The target is the peptidylprolyl isomerase of Cutibacterium granulosum.

Target sequence: MAESQMPDEKDLQTSGTTPMTLNLGGKPVQINLDARRAPCAVTSTLMLATQEFYNGTQCHKLSTSNPYYLQCGDPTGTGTGDAGYSFPAESGNKGTFKAGTVAMAPSNQNRNGSQFFIIWKDSQMKGTYTVIGSVAPESMPVITRIGKQGTQPKSKKPAADTSISVVTMG

Starting binder, the first baseline: MNAEELFEKFKHTEGNRLFFEVERAAREGKTIEITEEELIMLAKLFMDEDFRKLYKALLDPEVFEKYDKKLN

Structure prediction before any mutation:
């Protein structure tokens, strides 16, 4: 009753989806944020984008075996950084995550912060994660190419350039 | 408005107090746990154009420390 009961293409466009575009490695990547799925996490992400928090950060970790993800949103680049706060995790998802899925990377058990990951190839997730949206289909080649370039030698860091130079909304 | 006038506008609000707590934690490499209501409060604060101007001024560590001391 509170959400759309009979969605179609028009209803899906009015369901609270907000485009957020990362200039990732010099290429635009549009993420469609879905506030209905994760109102708190989407609110946090939009607030951080408004603060220009992601500008000048990079994606610090790439997984090249199932689950296949690219992890971003840590201003320190170390995997332990955040925006100074964490908030309670919302209802989560597990199991099959399709390529293009964007979800929060937990700050600790049952809490989220600034870090998120992008699924670059269909994956099986053992843990529970709050999905905040998806990569627009036309942007997926950028994400897939990053994943296929693999990691730096003896590292989990992406070999490709994953610097986020700017984030725009709308 | 200048930074002092902007700070005076917000200094007695719960959102501004929370923002300074979060920002102090971030500068110390720490993370504080906030509630869903507190997250919404911060988000609403950042919807205010004057607060975003204050935020930009607070990016200077000396300006931040000056006003952080005035709250404590």
């Amino acid at each position: 009753m509170a959400e759309s009961q009979m969605p179609d293409e028009k209803d899906l466009q009015t369901s609270g989806t907000t485009p957020m575009t990362l200039n990732l490695g010099g290429k635009p990547v549009q993420i469609n944020l879905d506030a209905r799925r994760a109102p708190c996490a989407v609110t946090s992400t939009l607030m951080l984008a408004t603060q220009e928090f992601y500008n000048g950060t990079q994606c610090h970790k790439l997984s090249t075996s199932n689950p296949y993800y690219l992890q971003c949103g840590d201003p320190t680049g170390t995997g332990t950084g955040d925006a100074g706060y964490s908030f309670p995790a919302e209802s989560g998802n597990k199991g099959t995550f399709k390529a293009g899925t964007v979800a929060m990377a937990p700050s600790n058990q049952n809490r989220n912060g600034s870090q998120f990951f992008i699924i670059w190839k269909d994956s099986q997730m053992k843990g529970t994660y709050t999905v905040i949206g998806s990569v627009a289909p036309e942007s997926m080649p950028v994400i897939t190419r990053i994943g296929k370039q693999g990691t730096q030698p003896k590292s989990k860091k992406p070999a490709a350039d994953t610097s986020i130079s700017v984030v725009t909304m709308g | 408005m200048n930074a002092e006038e902007l700070f005076e506008k917000f200094k007695h609000t719960e959102g501004n107090r929370l923002f300074f707590e979060v920002e102090r934690a971030a500068r110390e490499g720490k993370t504080i746990e906030i509630t869903e209501e507190e997250l919404i409060m911060l988000a609403k604060l950042f919807m205010d154009e004057d607060f975003r101007k204050l935020y930009k001024a607070l990016l200077d560590p000396e300006v931040f420390e000056k006003y952080d001391k005035k709250l404590n």

All structures and binding outcomes here are computed predictions, not laboratory measurements.

## Mutant 1

Problem: Binder L39, in the third helix, rests against target C40, S44, Y85 and F87. Identify the impact of L39->S on predicted binding.

Solution: It decreases sharply, and the binder cannot be placed reliably. Serine is probably too small and polar to fill this largely hydrophobic site.

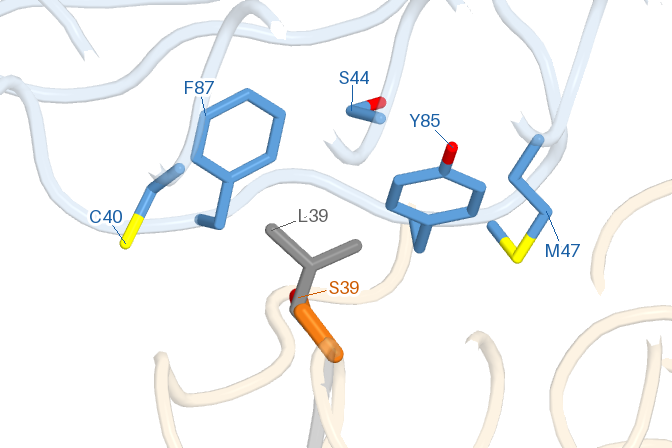
L39->S, overlaid on the baseline's pose, is shown with the old side chain gray, the new one orange, and target C40, S44, M47, Y85 and F87 blue. These views use one predicted model apiece and draw its polar contacts as dashes; a bond that most other predictions lack is treated as absent in the text.

## Mutant 2

Problem: Binder E36, early in the third helix, touches target C40 and P88. If the baseline acquires E36->P, which way would predicted binding move?

Solution: Upward, and this mutant becomes the baseline. Proline touches the same residues, so contacts alone do not explain the gain. An uncharged side chain may suit these nonpolar neighbors better.

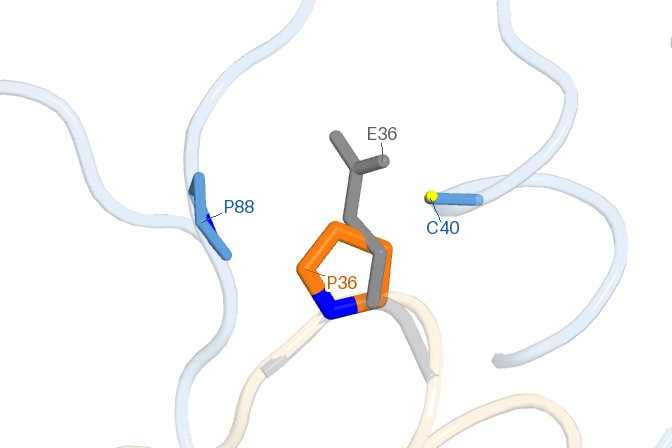
E36->P is shown beside target C40 and P88.

## Mutant 3

Problem: Binder loop residue I34 lies against target Y85, and its backbone hydrogen-bonds to target S86 and R111. Binder K44, in the third helix, forms a salt bridge with target E9. Judge I34->L/K44->V: does predicted binding drop?

Solution: Yes, steeply. L34 keeps the old contacts, while V44 only grazes E9. Binder I40 and M47 newly reach target T43 and M6, respectively. The lost salt bridge or leucine's different branching could be responsible, but this pair cannot separate them.

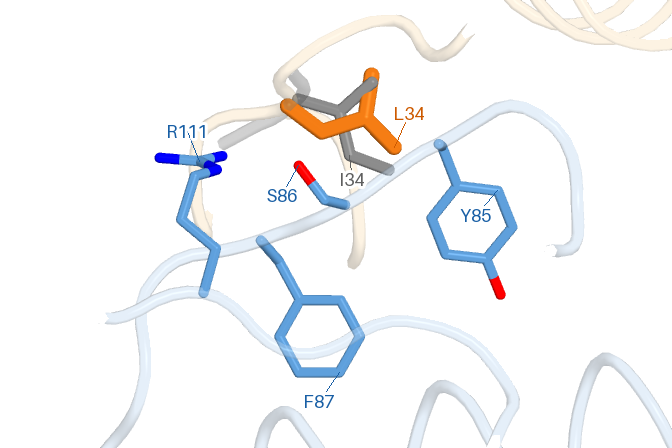
I34->L is shown with target Y85, S86, F87 and R111.

## Mutant 4

Problem: Binder L39 sits among target C40, S44, Y85 and F87. Identify the impact of L39->W on predicted binding.

Solution: It falls heavily, with no dependable binding arrangement. Tryptophan is hydrophobic but probably too bulky, suggesting that size matters here as well as chemistry.

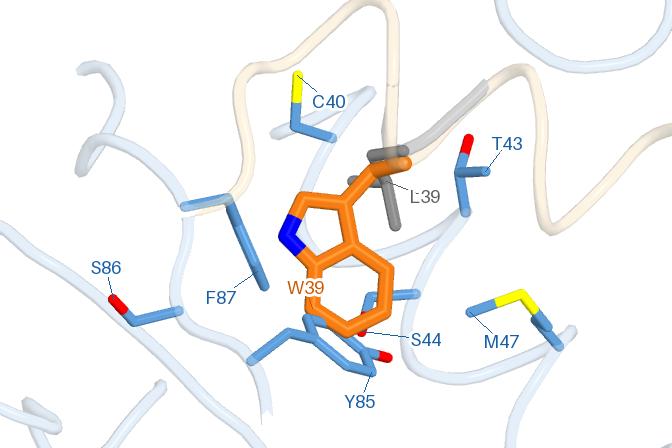
L39->W, overlaid on the baseline's pose, is shown with target C40, T43, S44, M47, Y85, S86 and F87.

## Mutant 5

Problem: Binder L39 contacts target C40, S44, Y85 and F87, while binder E49, in the fourth helix, has no lasting partner. With L39->Y/E49->T, which way would predicted binding move?

Solution: Far downward, and the binder's position becomes uncertain. An oversized ring at 39 is the likelier cause, although this mutant does not isolate it.

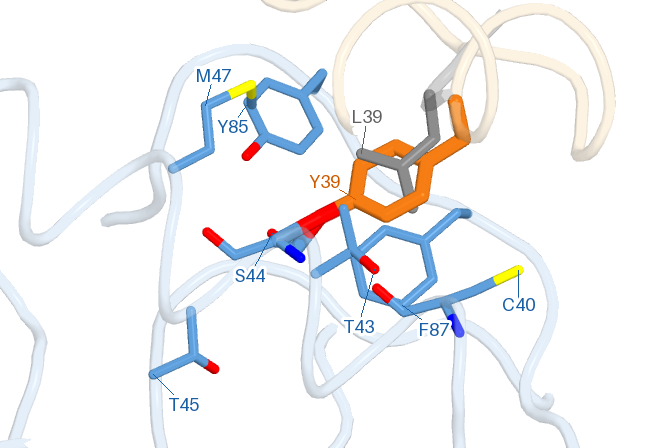
L39->Y is shown with target C40, T43, S44, T45, M47, Y85 and F87.

## Mutant 6

Problem: Binder V22, in the second helix, touches target G84 and Y85. Binder loop residue D48 makes no consistent contact. Judge V22->S/D48->V: does predicted binding drop?

Solution: No, it holds about steady, and the baseline stays. S22 keeps Y85 but loses G84, V48 finds no partner, and binder T31 loses its contact with target S86. The lost contacts appear dispensable.

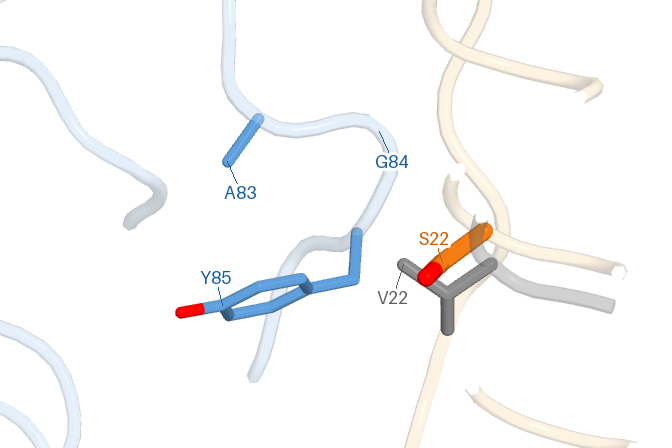
V22->S is shown near target A83, G84 and Y85.

## Mutant 7

Problem: Binder I34 leans on target Y85 and makes backbone hydrogen bonds to target S86 and R111. Identify the impact of I34->W on predicted binding.

Solution: It decreases greatly, and no trustworthy complex emerges. The large ring probably cannot fit while the binder's backbone stays close enough to pair with the target loop.

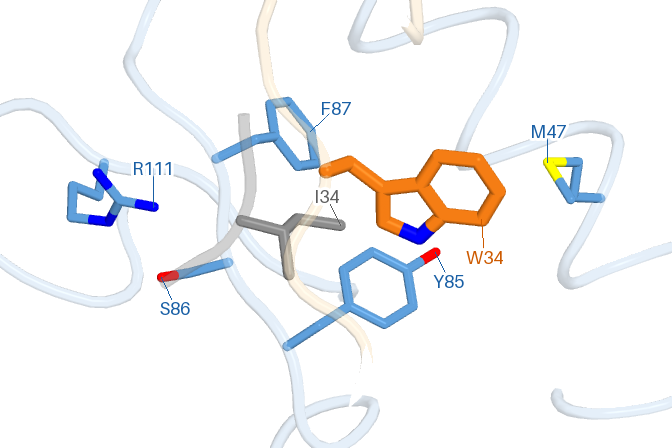
I34->W is shown with target M47, Y85, S86, F87 and R111.

## Mutant 8

Problem: Binder loop residue E33 forms a salt bridge with target R111, and binder L39 nestles against target C40, S44, Y85 and F87. With E33->D/L39->D, which way would predicted binding move?

Solution: Steeply downward, with no reliable placement. Burying a charge at 39 is probably costly, and the shorter D33 might reach R111 less easily. Their separate effects are unknown.

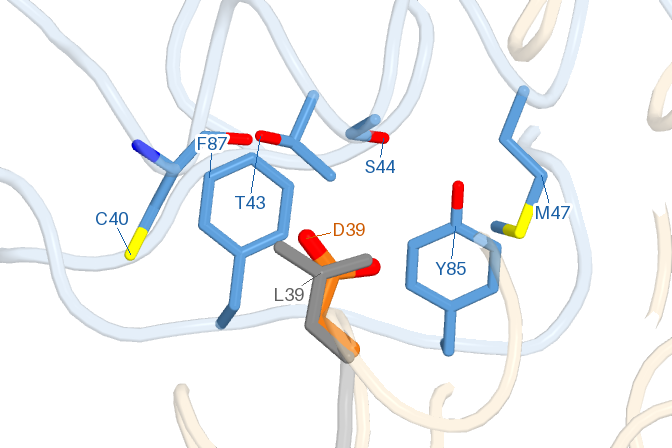
L39->D, overlaid on the baseline's pose, is shown with target C40, T43, S44, M47, Y85 and F87.

## Mutant 9

Problem: Binder I34 meets target Y85 and hydrogen-bonds through its backbone to target S86 and R111. Judge I34->A: does predicted binding drop?

Solution: Yes, it drops, though less than with tryptophan. A34 keeps the backbone bonds but no longer reaches Y85, and binder E33 loses its salt bridge to R111. Isoleucine's side chain probably both covers Y85 and steadies the loop.

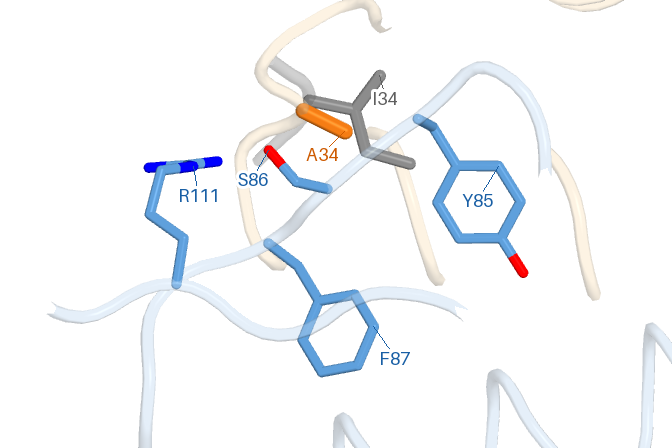
I34->A is shown with target Y85, S86, F87 and R111.

## Mutant 10

Problem: Binder V22 touches target G84 and Y85, and binder F46, in the third helix, lies against target M47 and Q51. Identify the impact of V22->A/F46->M on predicted binding.

Solution: It is essentially unaffected, so the baseline stays. A22 retains only Y85, and binder T31 again loses target S86. M46 keeps both partners, suggesting that a flexible nonpolar chain can stand in for the ring.

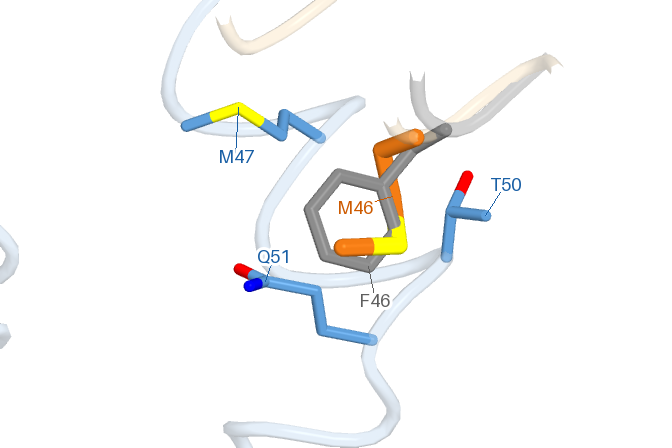
F46->M is shown with target M47, T50 and Q51.

## Mutant 11

Problem: Binder L42, in the third helix, contacts target M47, and binder R52, in the fourth, brushes target T50. With L42->N/R52->K, which way would predicted binding move?

Solution: Hardly anywhere, and neither change is kept. N42 still meets M47, and K52 still brushes T50. Position 42 seems to tolerate polarity better than 39, while lysine preserves the charge at 52.

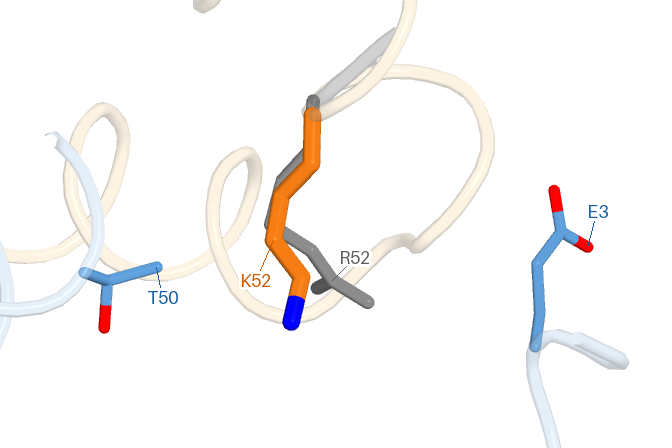
R52->K is shown with target E3 and T50.

## Mutant 12

Problem: Binder F46 rests on target M47 and Q51. Judge F46->Y: does predicted binding drop?

Solution: No, it stays about level, and the baseline stands. Y46 keeps both contacts, and binder I40 gains one with target L12. There appears to be room for the hydroxyl, but no clear benefit.

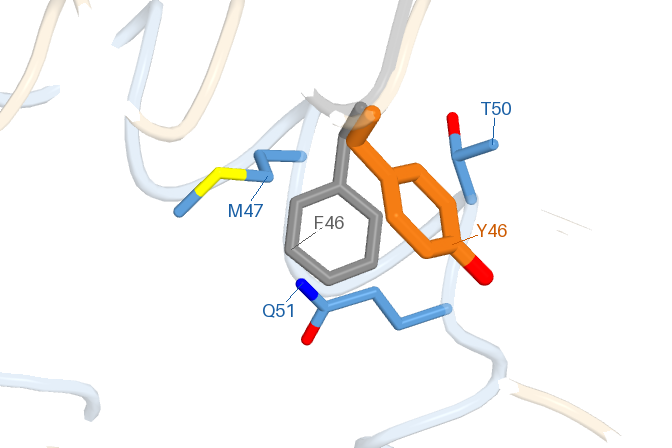
F46->Y is shown with target M47, T50 and Q51.

## Mutant 13

Problem: Binder I34 covers target Y85, with backbone bonds to target S86 and R111. Identify the impact of I34->D on predicted binding.

Solution: It decreases severely, leaving the binding geometry unresolved. Although the positive R111 is nearby, the side chain at 34 faces an aromatic surface that probably suits a short, charged group poorly.

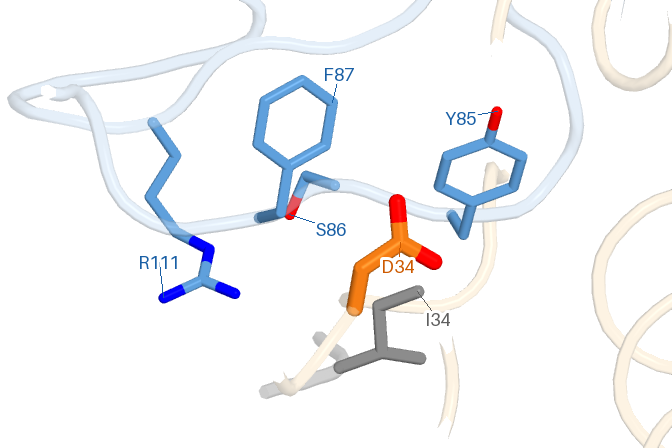
I34->D, overlaid on the baseline's pose, is shown with target Y85, S86, F87 and R111.

## Mutant 14

Problem: Binder K56, in the fourth helix, forms a salt bridge with target E52. If the baseline acquires K56->R, which way would predicted binding move?

Solution: It stays roughly flat, and the change is not kept. R56 has no persistent target contact despite its positive charge, so the bridge probably contributes little.

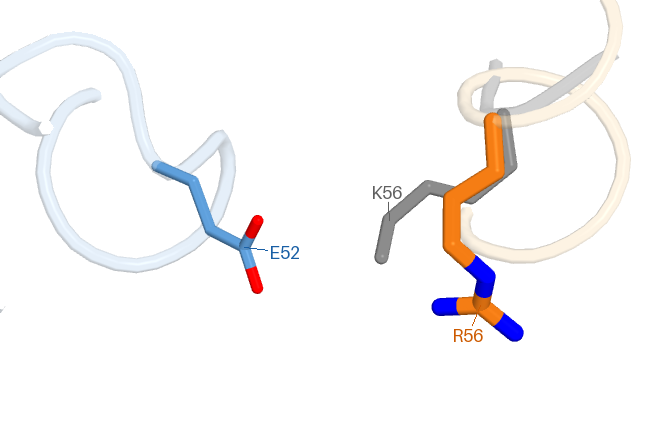
K56->R is shown with target E52.

## Mutant 15

Problem: Binder L39 fits against target C40, S44, Y85 and F87. Judge L39->Y on its own: does predicted binding drop?

Solution: Yes, drastically, with no credible docked arrangement. Tyrosine alone is therefore enough to account for the result of mutant 5, probably because its ring crowds the site.

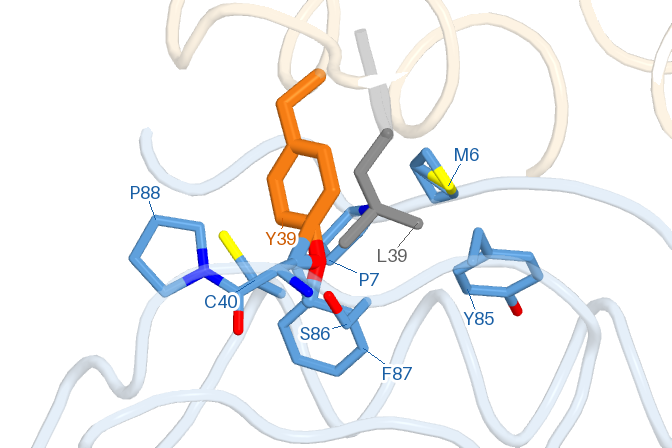
L39->Y is shown with target M6, P7, C40, Y85, S86, F87 and P88.

## Mutant 16

Problem: Binder P36 touches target C40 and P88. Identify the impact of P36->Q on predicted binding.

Solution: It is little changed, and proline stays. Q36 keeps both contacts, while binder I40 and K44 gain target L12 and P7, respectively. Since glutamine does about as well, the gain in mutant 2 more likely reflects removing glutamate's charge than adding proline's rigidity.

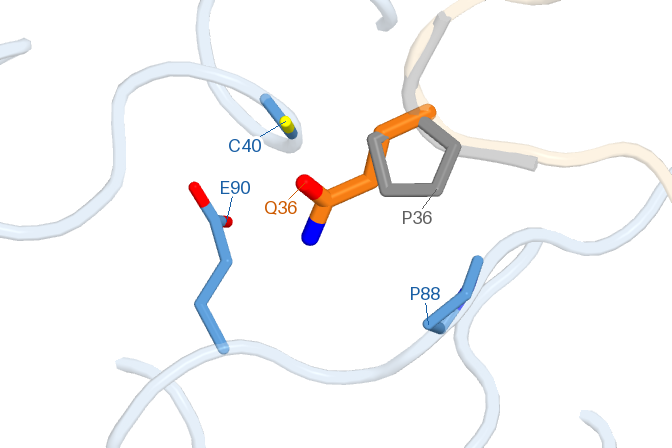
P36->Q is shown with target C40, P88 and E90.

## Mutant 17

Problem: Binder E23, in the second helix, has no regular target contact, and binder M47, in the third, touches target L12. With E23->K/M47->E, which way would predicted binding move?

Solution: Upward, and both changes enter the baseline. K23 hydrogen-bonds to target Q51, while E47 has no stable partner. The new bond may explain the gain, but neither change is tested alone.

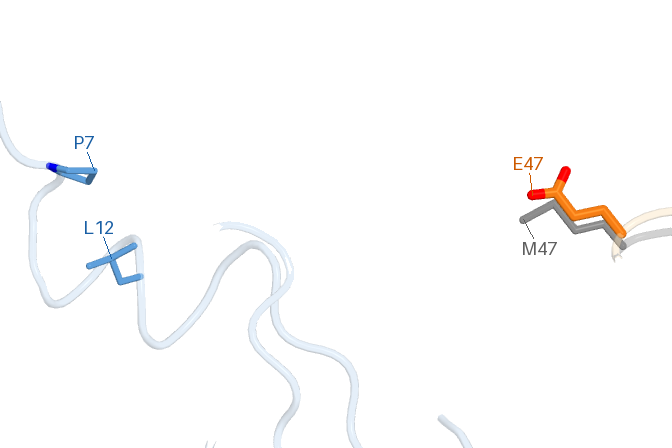
The binder change M47->E is shown with target P7 and L12.

## What the predictions favor

The best design overall is mutant 17, which carries E23->K/E36->P/M47->E. It is predicted to bind better than the starting binder, with a confidently modelled interface.

Final sequence: MNAEELFEKFKHTEGNRLFFEVKRAAREGKTIEITPEELIMLAKLFEDEDFRKLYKALLDPEVFEKYDKKLN

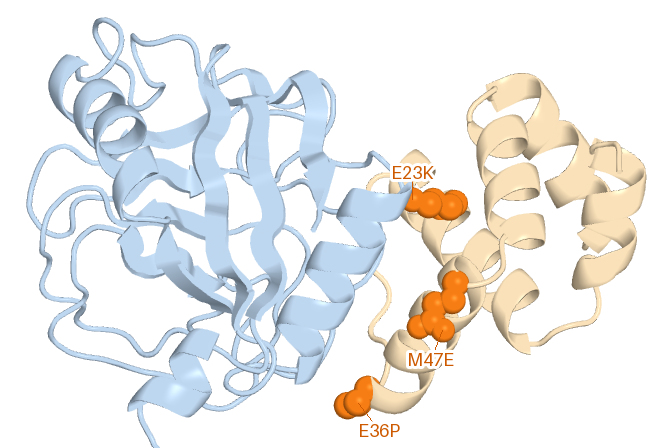
The final complex is shown with the target pale blue, the binder pale orange, and side chains that differ from the start as orange spheres.

The predictions favor a binder anchored by two medium-sized aliphatic side chains. Binder L39 fills the site formed by target C40, S44, Y85 and F87, and binder I34 covers target Y85. Avoid small, charged or bulky aromatic replacements at either position. Even leucine at 34 is doubtful, though it is tested only alongside the loss of binder K44's salt bridge. Preserve the loop geometry that lets the backbones of binder I32 and I34 hydrogen-bond to target G84, S86 and R111.

Near target C40 and P88, the predictions favor an uncharged proline or glutamine at binder position 36 over glutamate. They also favor binder K23, which reaches target Q51, paired with binder E47.

Elsewhere the target appears more forgiving. Binder position 46 accepts phenylalanine, tyrosine or methionine against target M47 and Q51. In paired changes, position 22 accepts serine or alanine and position 42 accepts asparagine. The salt bridge from binder K56 to target E52 can be lost with little predicted cost.